Tuning a minibinder against the protease Prp

The surface of interest on Prp, a ribosomal processing cysteine protease from Entomoplasmatales, runs from loops bearing acidic residues, across a hydrophobic patch between a helix and a strand, to an aspartate near the end of that helix. An 84-residue minibinder covers it, mainly with its third helix and partly with its second.

Target sequence: MIKVKVKHESELIIQVEISGHAESGPYGQDLVCAAVSGITFGALNALDIHFSKDIDLEVLENKVIIKNKNLENQSLQTMLEMLKIQLSTIQSQYKQFIEIMEVY

Starting binder: SPAAELAREMLEMARELLEEVAKELPEESVSRFRARFARIVQQYENALAEEDPEEADRKARNVIADVIELMLALNFAMNRKRRQ

Each step makes substitutions in the binder and compares the result with the baseline, the best design so far. All structures and outcomes here are computed predictions, untested by experiment.

Problem: What do E69R and N79I, both in helix 3, do to the starting design?

Solution: The pair ranks worse and is dropped. R69 keeps the glutamate's contact with target S37, reaches target F41 and hydrogen bonds to the backbone of target E61. Position 79 only grazes target N45 either way. These contacts do not explain the decline.

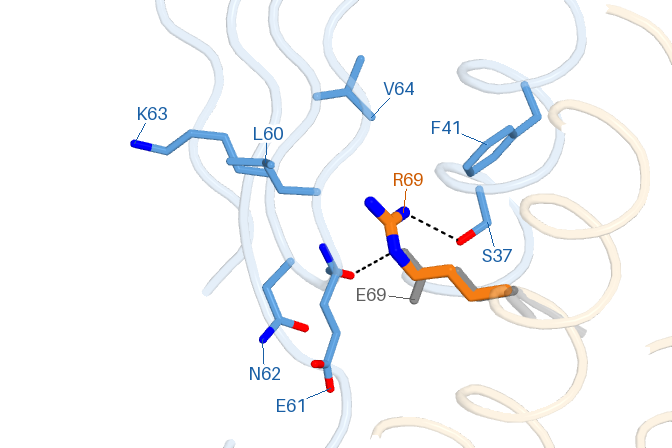
E69R near target S37, F41 and E61, with the old side chain gray, the new one orange and target residues blue. The close-ups each come from a single predicted structure, whose polar contacts are dashed; the text follows the consensus of the predictions, so the two can differ.

Problem: How does R36Q in helix 2 fare with N62I in helix 3?

Solution: The design scores about level with the baseline, which stays. Q36 rests against target E61 as the arginine does. I62 sits more firmly on target A22 and E23 than the asparagine, but binder R61 loses its salt bridge to target D30.

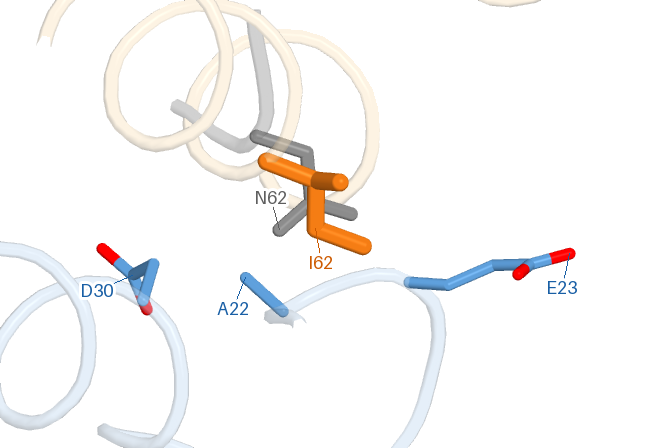
N62I beside target A22, E23 and D30.

Problem: What about N62F together with Q43M in helix 2?

Solution: This is predicted to strengthen binding, and both substitutions join the baseline. Where the asparagine merely brushes a target loop, F62 lies across its A22, E23, S24 and G25 and the adjoining Q29 and D30. A broad ring plausibly suits the backbone that small residues leave exposed. M43 meets target E23, whereas Q43 has no stable partner. Binder R58 gains a hydrogen bond to the backbone of target G25, and binder R61 contacts target Y27 while losing its salt bridge to target D30. Neither substitution can be credited alone.

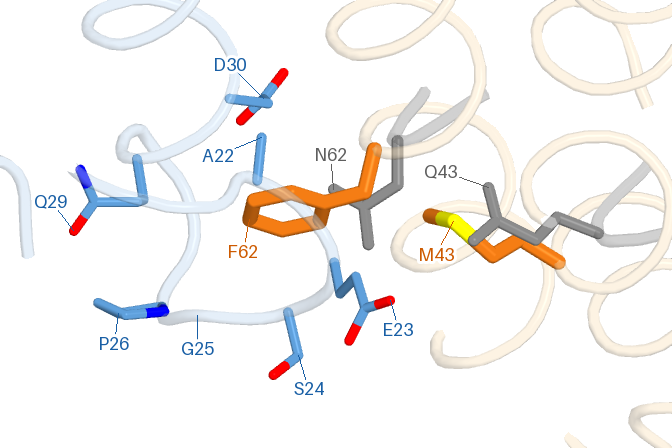
N62F and Q43M with target A22 to P26, Q29 and D30.

Problem: What follows from F76Q in helix 3?

Solution: The variant scores far below the baseline and is discarded. F76 nestles among target F41, L44, N45, L57 and V59, and with glutamine there the binder cannot be placed reliably. A polar amide is probably a poor filling for this largely hydrophobic patch.

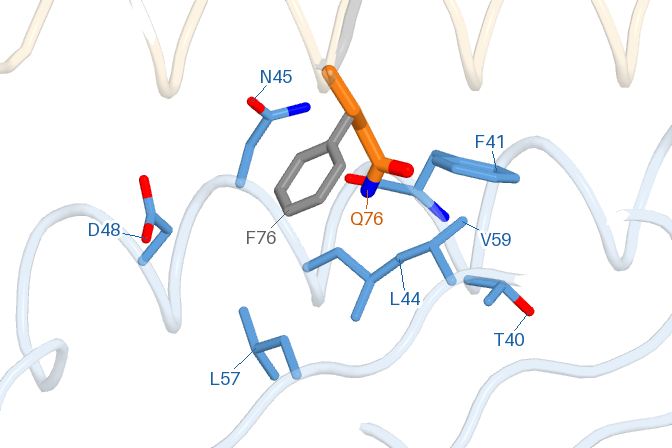
F76Q, laid onto the baseline pose, among target F41, L44, N45, L57 and V59.

Problem: How does E69R do on its own?

Solution: It ranks better and is kept. Besides retaining contact with target S37, the arginine reaches target H21 and hydrogen bonds to the backbone of target E61. A long, positive side chain seems suited to this acidic neighborhood. The first step's loss may therefore come from N79I, although the baseline has also changed since then.

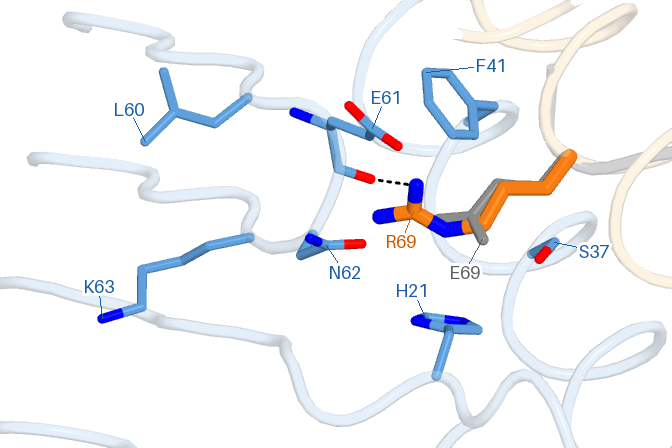
E69R with target H21, S37, F41 and E61.

Problem: And R36Q on its own?

Solution: It is predicted to be tolerated, without gain, so R36 remains. Both side chains lean on target E61, suggesting that a positive charge adds little here.

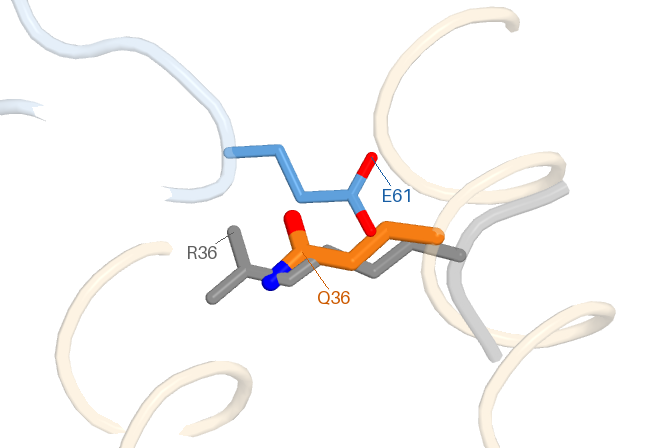
R36Q next to target E61.

Problem: What is the effect of P26D, in a binder loop?

Solution: The ranking is essentially unchanged, and the proline stays. Neither residue makes lasting contact with the target, which may be why the swap matters so little.

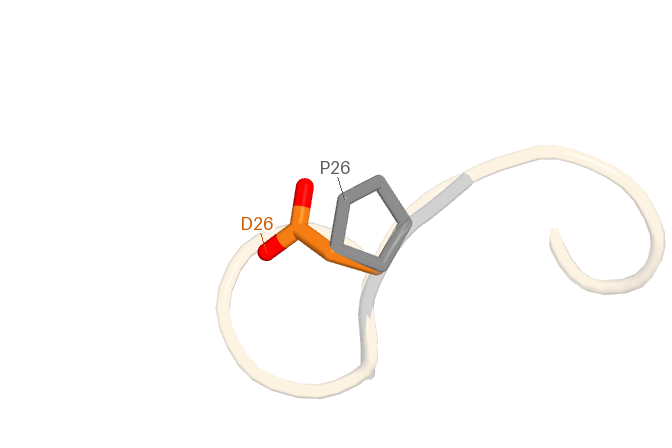
P26D, with no target residue near enough to draw.

Problem: What happens when R36Q is combined with R69E?

Solution: Binding is predicted to weaken, and the baseline holds. Q36 still touches target E61, but E69 gives up the contact with target H21 and the backbone hydrogen bond, and only skims target S37, F41 and E61. Since R36Q alone is neutral on this baseline, R69E is the likely cause. A charged glutamate cannot donate that bond.

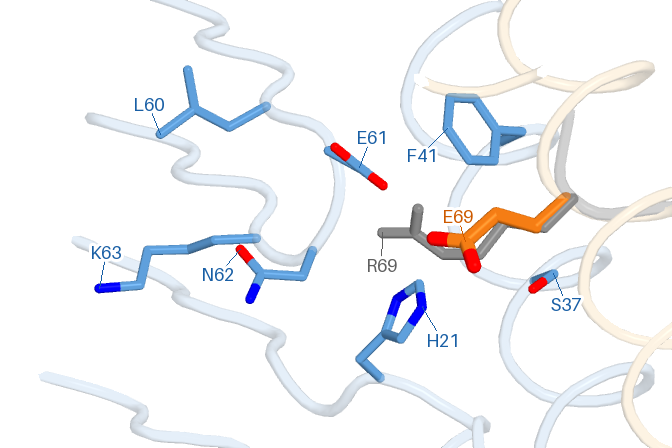
R69E near target H21, S37, F41 and E61.

Problem: How does the design respond to F62I and F76N?

Solution: It ranks far worse, and neither is kept. No trustworthy binding arrangement emerges, so there are no new contacts to read. Both rings are gone, one from the target loop and one from the hydrophobic patch. Given F76Q, a polar residue at 76 could be enough to explain this, leaving the share of F62I unknown.

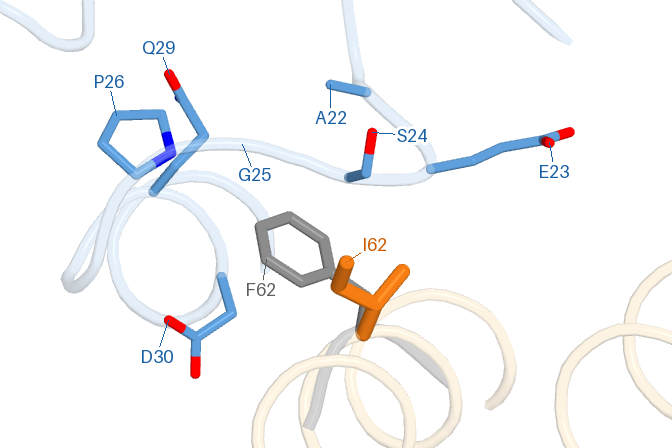
F62I, laid onto the baseline pose, by target A22 to P26, Q29 and D30.

Problem: Where do R58K and F76M, both in helix 3, leave the binder?

Solution: It scores far below the baseline, again with no dependable placement, and is set aside. The substitutions replace the arginine bonded to the backbone of target G25 and the ring in the hydrophobic patch. Methionine is also hydrophobic, so the ring's size and shape may matter, but R58K could contribute too.

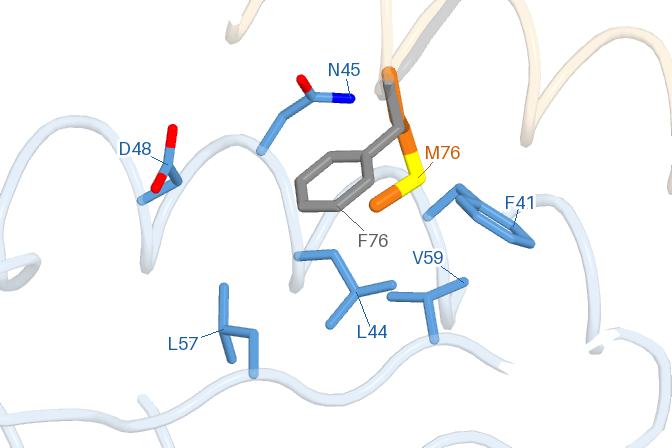
F76M, laid onto the baseline pose, among target F41, L44, L57 and V59.

Problem: What comes of R61N and R83K, toward opposite ends of helix 3?

Solution: They rank worse and are not adopted. N61 still touches target D30, but loses the salt bridge that R61 makes to it in this baseline, along with the contact to target Y27. K83 keeps a salt bridge to target D48 and bonds to its backbone, yet lets go of target I49. Binder F76 also slips off target L57. Either substitution could be responsible.

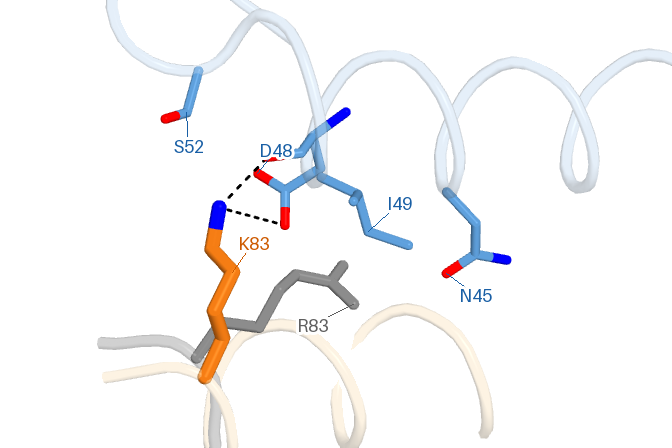
R83K with target N45, D48 and I49.

Problem: How do F62H and R80H compare with the baseline?

Solution: Together they are predicted to be severely damaging, so the baseline stands. H62 hydrogen bonds to the backbone of target A22 but covers only A22 and E23 of that loop. Near the end of helix 3, H80 hydrogen bonds to target D48, in place of the arginine's salt bridge to D48 and bond to the backbone of target L57. Histidine may be too small and polar for the first site, or too short and weakly charged for the second.

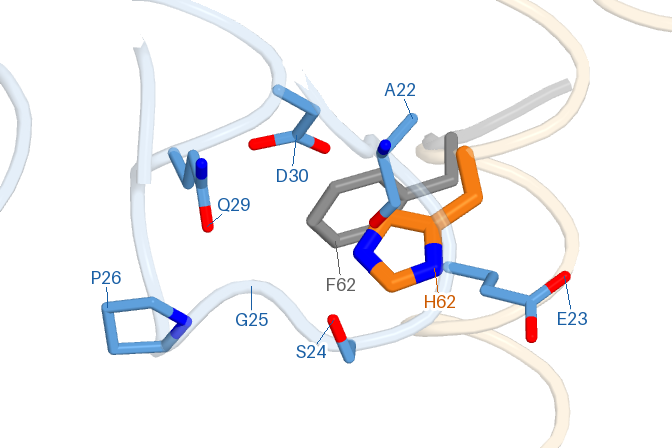
F62H against target A22 to P26, Q29 and D30.

Problem: What do R61D and R80G bring?

Solution: The design ranks far worse and is left behind. D61 puts a negative charge beside target D30, presumably turning attraction into repulsion. G80, with no side chain, hardly reaches target D48 and loses the bond to target L57. The two effects cannot be separated here.

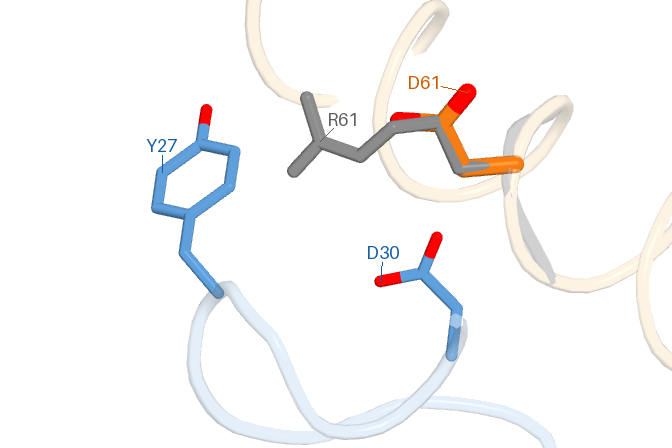
R61D beside target Y27 and D30.

Problem: What is the result of R36S with D66N in helix 3?

Solution: The pair scores above the baseline and is carried forward. S36 hydrogen bonds to target E61, which the arginine simply rests on. D66 only brushes target A22 and E23, while N66 bonds to the backbone of A22. The amide supplies a donor and removes a negative charge near target E23, which may help, though either substitution could account for the gain. Binder R69 also shifts from target S37 to F41.

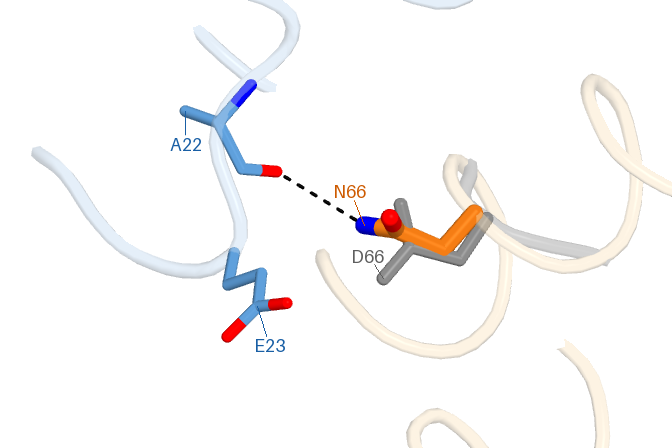
D66N next to target A22 and E23.

Problem: How do R61F and R83Q play out?

Solution: They are predicted to weaken binding greatly and are rejected. F61 scarcely meets target Y27 and D30, on which the arginine lies. Q83 loses the salt bridge to target D48 and the hydrogen bond to target N45, and only grazes target I49. Binder D57 also loses its bond to target Y27, and binder R80 its salt bridge to target D48, so both ends of the helix appear to loosen.

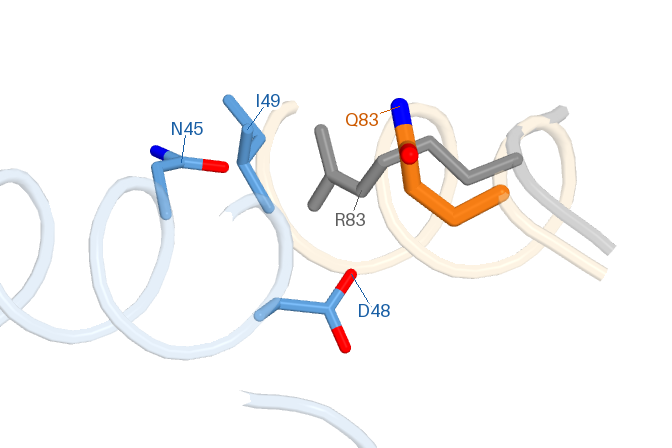
R83Q near target N45, D48 and I49.

Problem: What about R39L in helix 2 alongside R83I?

Solution: This variant scores far below the baseline, which is retained. L39 loses the salt bridge to target E61. I83 loses the polar links to target N45 and D48 and makes little contact with target I49, while binder R80 releases the backbone of target L57. Shorter hydrophobic side chains probably cannot stand in for arginine at one or both sites.

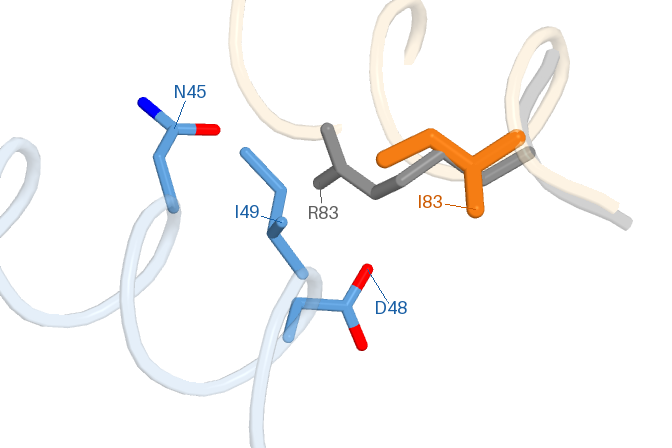
R83I with target N45, D48 and I49.

The best design carries R36S, Q43M, N62F, D66N and E69R. It ranks far better than the start, and its interface is predicted with confidence.

Final binder: SPAAELAREMLEMARELLEEVAKELPEESVSRFRASFARIVQMYENALAEEDPEEADRKARFVIANVIRLMLALNFAMNRKRRQ

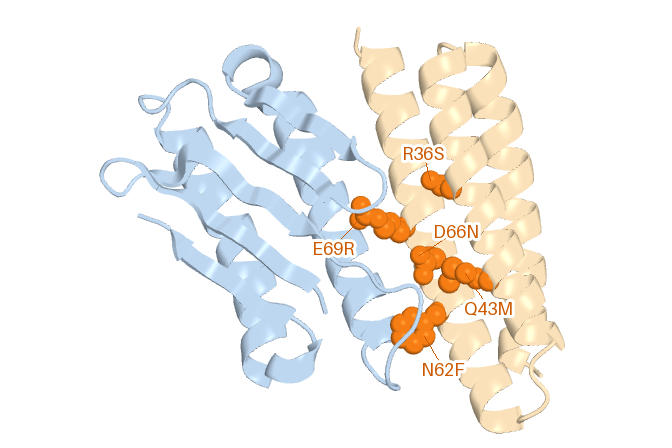
The final complex, with the target pale blue, the binder pale orange and side chains that differ from the start as orange spheres.

The predictions favor a helix that presents two aromatic rings to this target. Binder F76, the one tested in isolation, fills the patch around target F41, L44, L57 and V59, while binder F62 spreads over the target loop from A22 onward. Long, positive side chains are favored around them: binder R39 and R69 near target E61, R61 by target Y27 and D30, and R80 and R83 at target D48. Binder M43 against target E23, and hydrogen bonds from binder S36 and N66, also accompany gains. Except at 69 and 76, these preferences rest on paired substitutions.

The predictions argue against a polar residue at 76, smaller replacements for the rings, acidic residues facing the target's acids, and shortening the arginines that form salt bridges.